# Side-chain swaps in a nanobody against a Prevotella four-helix bundle protein

The target is a four-helix bundle protein from an unclassified Prevotella.

Target sequence: MQERRENVIVKKSEKFADRIIKMCKYLSKKKTGDKDMINQIYRSGTSVGANVAESQYAQSRADFLTKMTIALKEANETHYWLGRLNSCGILTEKEYESINIDSEEIIKLLTSITGTVKNG

Starting nanobody, numbered sequentially like the target: QVQLVESGGGLVQAEGSLRLSCLVSGDLFSTHSVGWYRQAPGKQREFVARITLHGDTKYADSVRGRFTISKDNSKKTLYLQMGSLQPEDTAVYYCRLITSDDYWGQGTQVTVSS

Co-folded model of the target and the binder:
Amino acid sequence: MQERRENVIVKKSEKFADRIIKMCKYLSKKKTGDKDMINQIYRSGTSVGANVAESQYAQSRADFLTKMTIALKEANETHYWLGRLNSCGILTEKEYESINIDSEEIIKLLTSITGTVKNG
Amino acid sequence: QVQLVESGGGLVQAEGSLRLSCLVSGDLFSTHSVGWYRQAPGKQREFVARITLHGDTKYADSVRGRFTISKDNSKKTLYLQMGSLQPEDTAVYYCRLITSDDYWGQGTQVTVSS
Repeated sequence: MQERRENVIVKKSEKFADRIIKMCKYLSKKKTGDKDMINQIYRSGTSVGANVAESQYAQSRADFLTKMTIALKEANETHYWLGRLNSCGILTEKEYESINIDSEEIIKLLTSITGTVKNG
Repeated sequence: QVQLVESGGGLVQAEGSLRLSCLVSGDLFSTHSVGWYRQAPGKQREFVARITLHGDTKYADSVRGRFTISKDNSKKTLYLQMGSLQPEDTAVYYCRLITSDDYWGQGTQVTVSS
């Protein structure tokens, strides 16, 4: 189950990165237009998958934990920005809910993975 | 199996207060957003409030300033403190665990008389 969970995070974080990219393009086209905020969430949201991908090449348990911990940090940052976009009316409740379900699932998985590696 | 059980509904006079509770079984309560929805007779179910895993809240405009959502992770319980209740708040109130599988409670009736 833990091996399958790690395979799941690779797939989910890839899909999440794609969704963040699409969302940022959508927001840019709307000219709703806090360019700096869109850039921040673009970087944090795509960094989740990038760090998960790098963890697959980890040369030690400590290196793996480092990459997954960075991914978790980026997921929490992305969760924060999604909330701000919703609070400010930039994302509707339905738009926010859809992508926020994914972000919370990713946080749950990364929290479990990093907890298991740290204690084992 | 995730189950959600609401309680605390009842009949109350206008301007009164009620506190709703929702007990959520399983391990998903502290890791996902949870929320309250309501359905008045003849109307579609509508959003009332939600709270994220990190404690960020959002309210429907119709209840902002009168209702407060909160949760207690150790008790796996979601709360809705409802103040300044009006007849328009009369509805069945549902607890929701907001995940891809989407879990709902059976609801608790709140009736506000004028």

All structures and outcomes here are computed predictions, not measurements.

## L to Y at position 28

What does swapping L for Y at position 28, in CDR1, do to binding? It reduces predicted binding. Both side chains rest against the target's K108, and nanobody H32 and S100 pick up contacts, so the interface does not explain the decline. The starting sequence remains the working design.

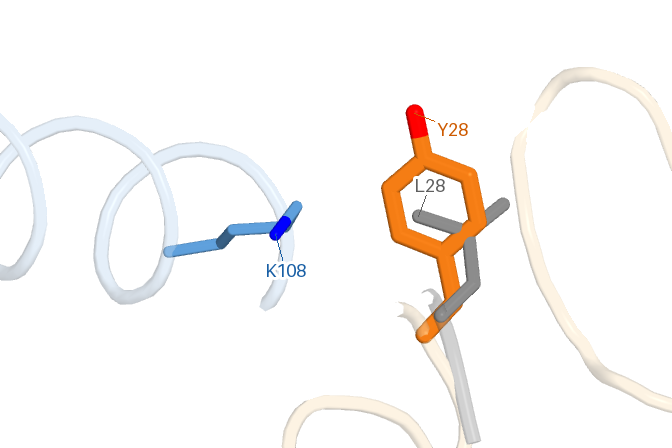
L to Y at position 28 beside target K108, with the old side chain gray, the new one orange and target residues blue. Each close-up shows one of several predicted models, with close polar atoms joined by dashes; some don't hold up in repeat predictions, and the text doesn't count them.

## H to I at position 32

With H to I at position 32, also in CDR1, does binding go up, down or stay flat? Down sharply, the prediction says. Histidine hydrogen-bonds to the target's E105, whereas isoleucine only grazes E104. A nonpolar side chain probably suits this acidic patch poorly, and new polar contacts elsewhere do not compensate.

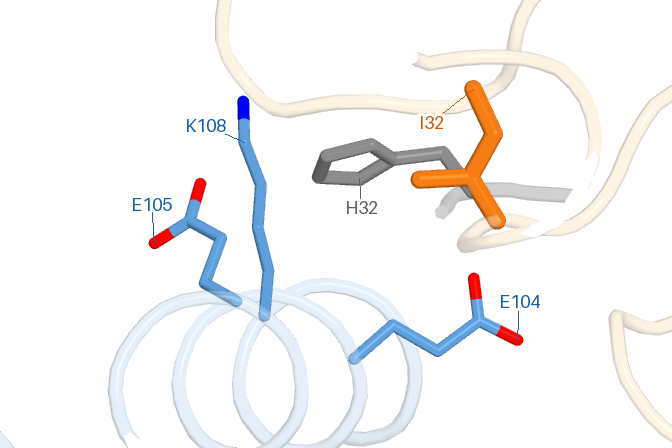
H to I at position 32, with target E104, E105 and K108.

## H to R at position 32, H to S at position 54

Is a mutant with H to R at position 32 and H to S at CDR2 position 54 an improvement? No, it is a predicted step backward. R32 lies against the target's E104 and E105 without histidine's hydrogen bond. The short S54 loses the bond to target N76 and hardly reaches H79, which nanobody T52 also releases. Either swap could be responsible, and neither is kept.

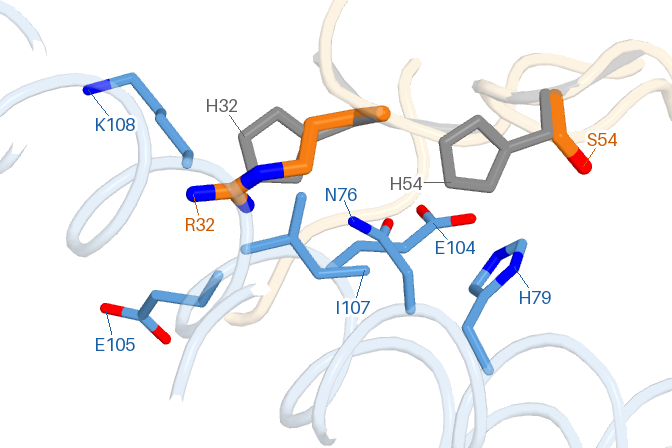
H to R at position 32 and H to S at position 54, with target N76, H79, E104 and E105.

## R to K at position 50

Is R to K at position 50, in CDR2, a gain, a loss or neutral? A large predicted loss. Lysine keeps the salt bridge to the target's E93 and the packing on Y96, but drops the hydrogen bond to N86. Arginine's broad, branched tip can serve several partners at once, so charge alone seems insufficient here.

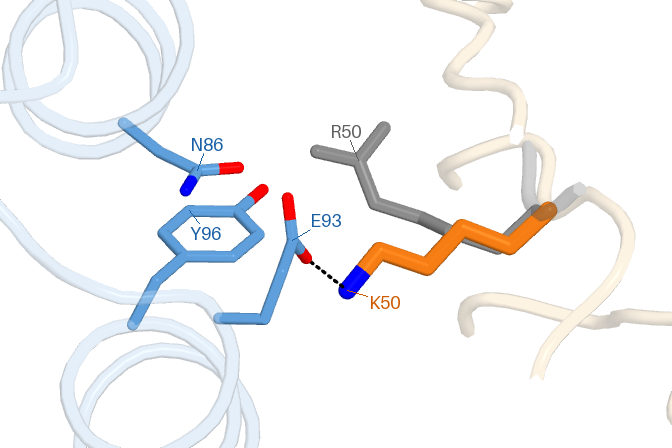
R to K at position 50, with target N86, E93 and Y96.

## T to N at position 52, K to N at position 58

How does binding respond to T to N at position 52 together with K to N at position 58, both in CDR2? It is predicted to strengthen. N52 keeps threonine's packing on the target's H79 and adds a hydrogen bond to Y96. N58 gives up lysine's contacts with target N86 and its salt bridge to E93, instead hydrogen-bonding and packing with E93.

Elsewhere, nanobody H32 meets target K108, while S33 and Y37 gain hydrogen bonds to N100 and E97, respectively. Neither swap can claim the credit alone, and both enter the working design.

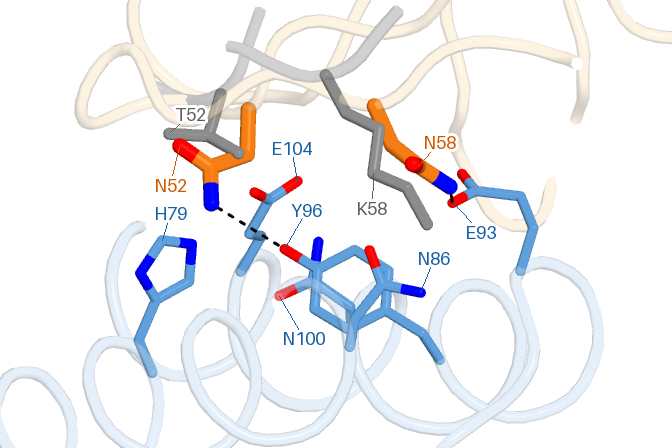
T to N at position 52 and K to N at position 58, with target H79, N86, E93 and Y96.

## T to L at position 99

Does T to L at position 99, in CDR3, move binding up, down or nowhere? Far down, by prediction. Threonine only brushes the target's I101 and E105, yet the leucine mutant cannot be placed reliably on the target. Those light contacts explain little; threonine may instead help shape the loop.

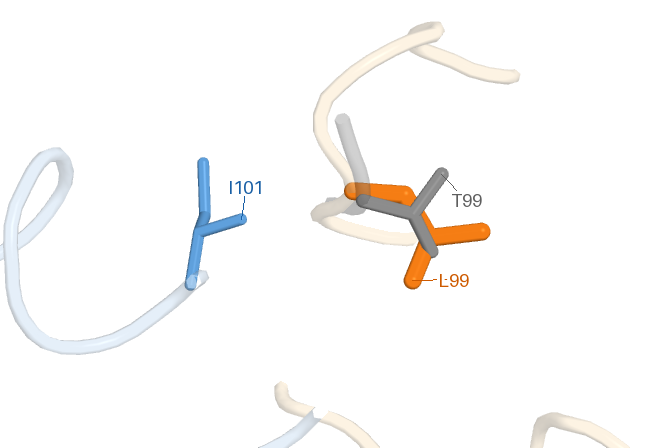
T to L at position 99, with target I101.

## N to F at position 52

Does N to F at position 52 improve on the working design? No, it is predicted to be much worse, with no dependable binding arrangement. Phenylalanine cannot reproduce asparagine's hydrogen bond to the target's Y96, and its ring may be too bulky beside H79.

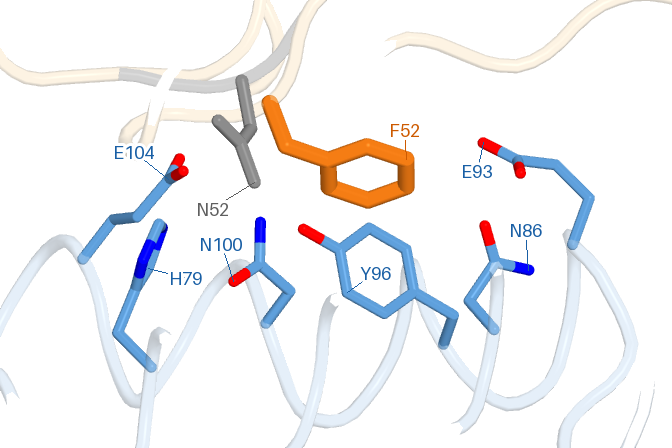
N to F at position 52, laid onto the earlier design's pose, with target H79 and Y96.

## H to K at position 54

Would you call H to K at position 54 a gain, a loss or neutral? A predicted gain. Like histidine, lysine hydrogen-bonds to the target's N76 and packs on H79, so the contacts offer no clear reason. Its flexible chain may simply fit more comfortably. K54 joins the working design.

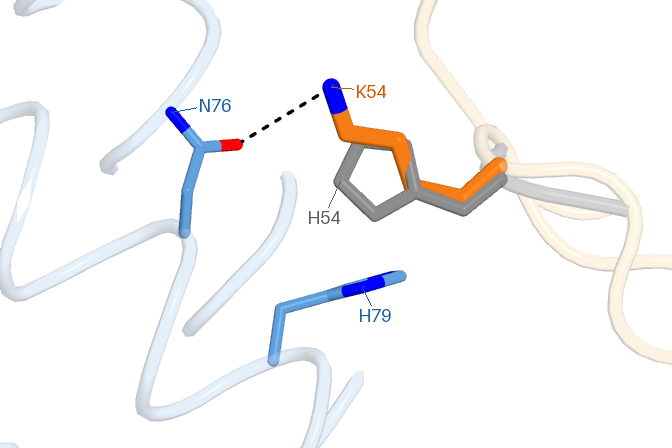
H to K at position 54, with target N76 and H79.

## R to L at position 96

What follows from R to L at position 96, in CDR3? Predicted binding is greatly reduced, and the mutant's placement becomes uncertain. Arginine forms a salt bridge with the target's E97. Leucine offers that carboxylate neither charge nor a hydrogen bond, which likely removes an anchor.

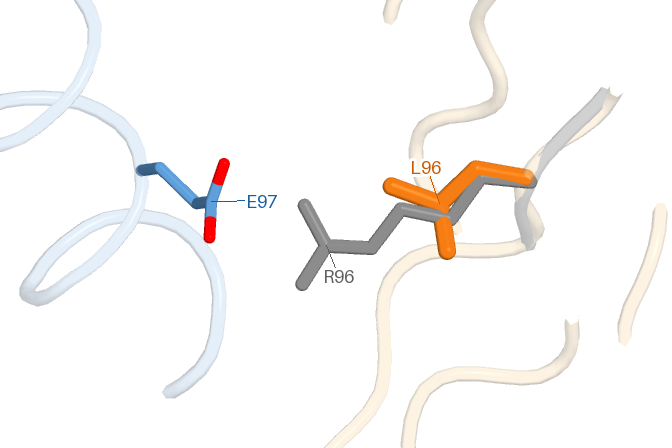
R to L at position 96, laid onto the earlier design's pose, with target E97.

## L to D at position 28, N to E at position 52

Up, down or flat for L to D at position 28 combined with N to E at position 52? Steeply down in the prediction, with no trustworthy complex. Acids replace both the leucine lying on target K108 and the asparagine touching H79 and Y96. Added negative charge may be unwelcome on this glutamate-rich face, but the two effects cannot be separated.

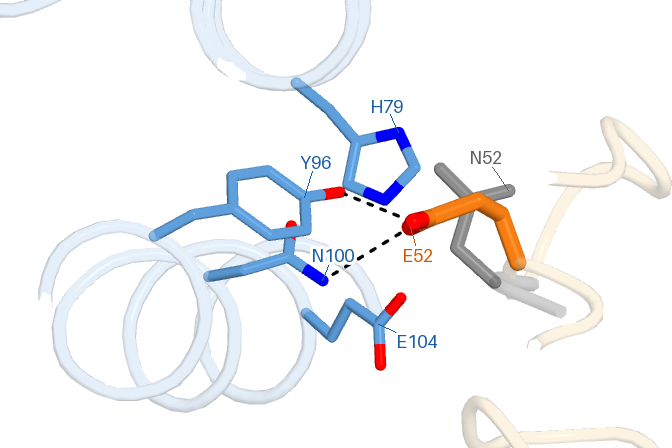
N to E at position 52, with target H79, Y96, N100 and E104.

## I to P at position 98, T to S at position 99

Is I to P at position 98 with T to S at position 99 a step forward? No, it is a long predicted step back. Proline still packs on the target's E97 and I101, and serine, like threonine, makes only glancing contact. Farther away, nanobody H32 leaves target K108 and L53 loses its backbone hydrogen bond to E104. Reshaping CDR3 may shift the whole fit, though either swap could be the cause.

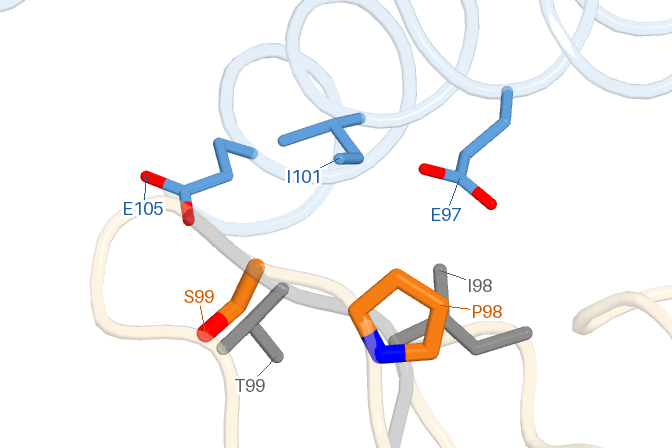
I to P at position 98 and T to S at position 99, with target E97, I101 and E105.

## L to I at position 53

Gain, loss or neutral: where does L to I at position 53, in CDR2, fall? It is a computed gain. Both residues pack on the target's H79 and E104 and bond to E104 through the backbone, while nanobody L28 now slips off K108. The contacts do not account for the benefit, but isoleucine's branch near the backbone might steady the loop. I53 is carried forward.

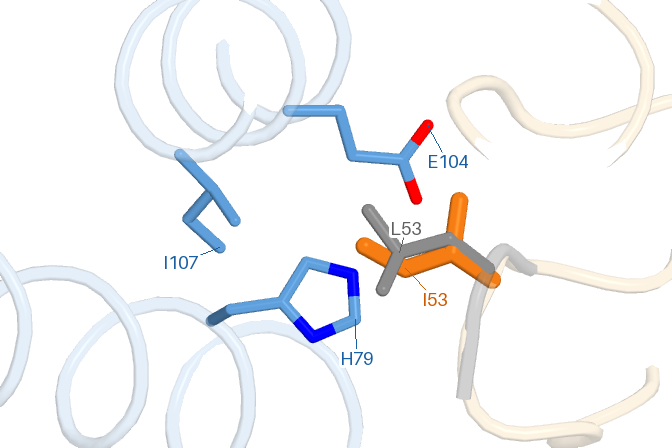
L to I at position 53, with target H79, E104 and I107.

## N to H at position 52

What is the consequence of N to H at position 52? Much weaker predicted binding, with no convincing docked structure. Histidine can form hydrogen bonds, but its ring may not fit where asparagine touches the target's H79 and Y96. Polarity alone apparently is not enough.

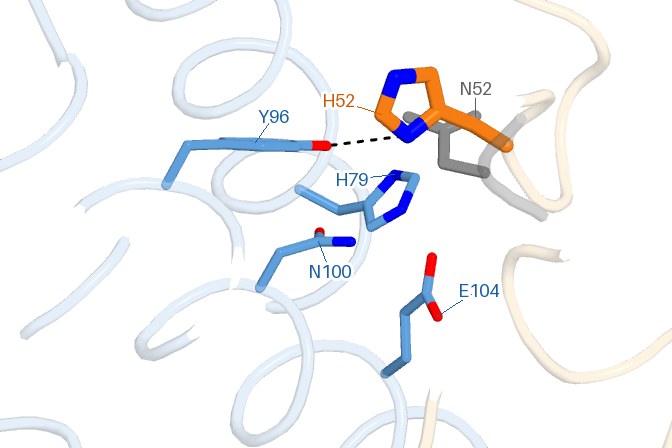
N to H at position 52, with target H79 and Y96.

## D to G at position 56

Does binding rise, fall or stay flat with D to G at position 56, in CDR2? It stays about flat in the prediction. Aspartate forms a salt bridge with the target's R84, while glycine makes no lasting contact. The bridge seems to contribute little, perhaps because water competes for both charges. The working design keeps D56.

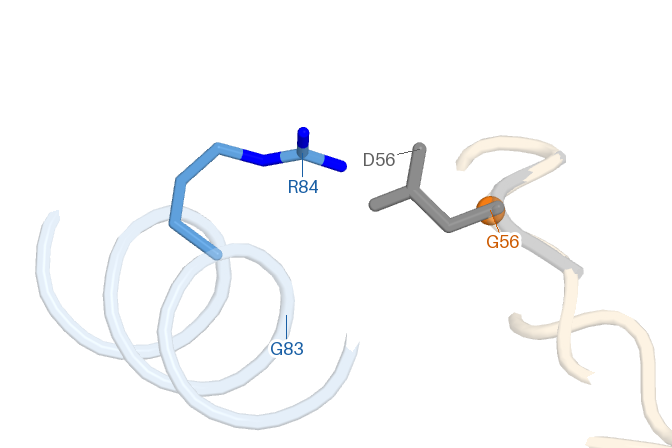
D to G at position 56, with target G83 and R84.

## K to M at position 54

Is K to M at position 54 an improvement? No, predicted binding is on par. In the current working design, lysine packs on the target's H79 without its earlier bond to N76, and methionine does the same. A long, flexible chain thus appears to matter more than charge. K54 stays.

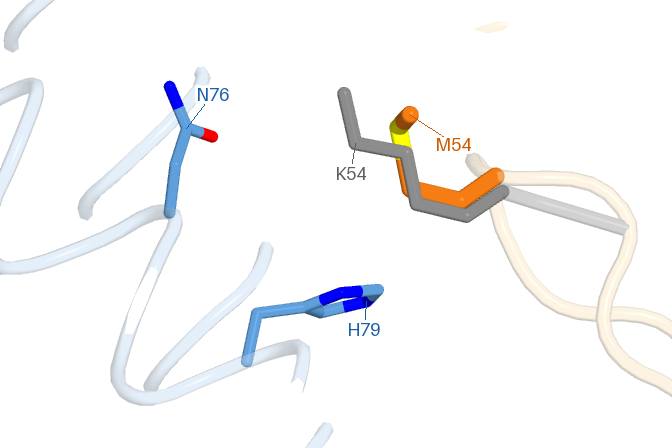
K to M at position 54, with target N76 and H79.

## S to G at position 33, K to R at position 54

Does S to G at CDR1 position 33, paired with K to R at position 54, count as gain, loss or neutral? A heavy predicted loss. Glycine retains the backbone bond to the target's E104 but loses serine's side-chain hydrogen bonds to N100 and E104. R54 trades packing on target H79 for hydrogen bonds to H79 and the N76 backbone, and leans on Y80. The missing hydroxyl is a plausible cause, but neither swap is tested alone.

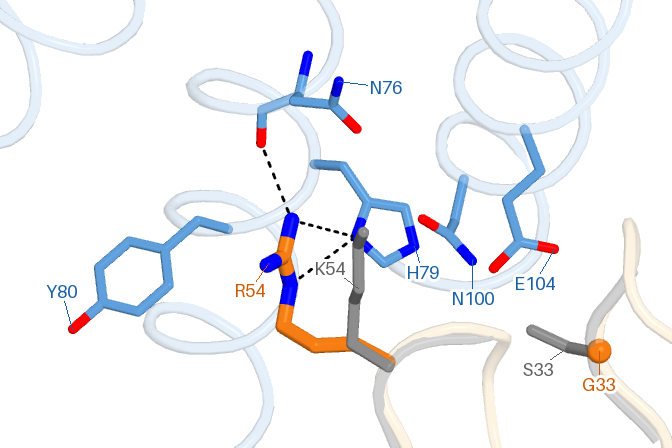
S to G at position 33 and K to R at position 54, with target N76, H79, Y80, N100 and E104.

## The final design

The best design carries T to N at position 52, L to I at 53, H to K at 54 and K to N at 58, all in CDR2. It is predicted to bind far better than the start, with a confidently modelled interface.

Final sequence: QVQLVESGGGLVQAEGSLRLSCLVSGDLFSTHSVGWYRQAPGKQREFVARINIKGDTNYADSVRGRFTISKDNSKKTLYLQMGSLQPEDTAVYYCRLITSDDYWGQGTQVTVSS

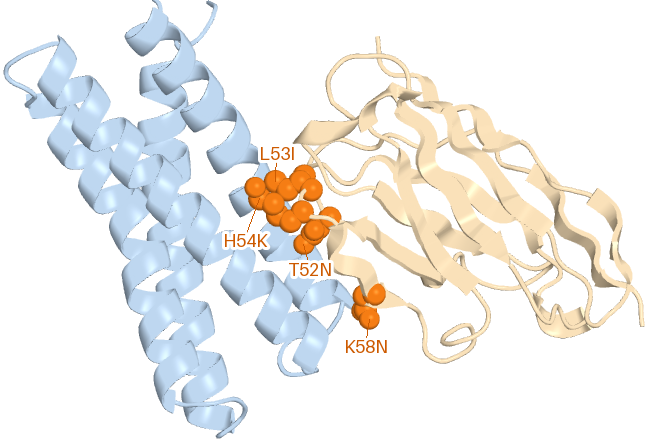
The whole final complex, with the target pale blue, the nanobody pale orange and the changed side chains as orange spheres.

## What this target wants

The predictions favor arginines facing the target's glutamates: nanobody R50 against E93, N86 and Y96, and R96 against E97. They favor compact polar residues nearby, with nanobody N52 bonding to target Y96, N58 to E93, and S33 to N100 and E104.

Around the target's H79, they prefer isoleucine at nanobody position 53 and a flexible lysine or methionine at 54. Nanobody T31 and H32 rest on target K108, I98 covers E97 and I101, and framework Y37 and F47 meet E97 and E93. The salt bridge from nanobody D56 looks dispensable.

In the nanobody, the predictions argue against rings at 52, lysine at 50, tyrosine at 28, isoleucine at 32, and leucine at 96 or 99. Acids at 28 and 52, proline at 98 with serine at 99, and glycine at 33 with arginine at 54 are strongly disfavored as pairs.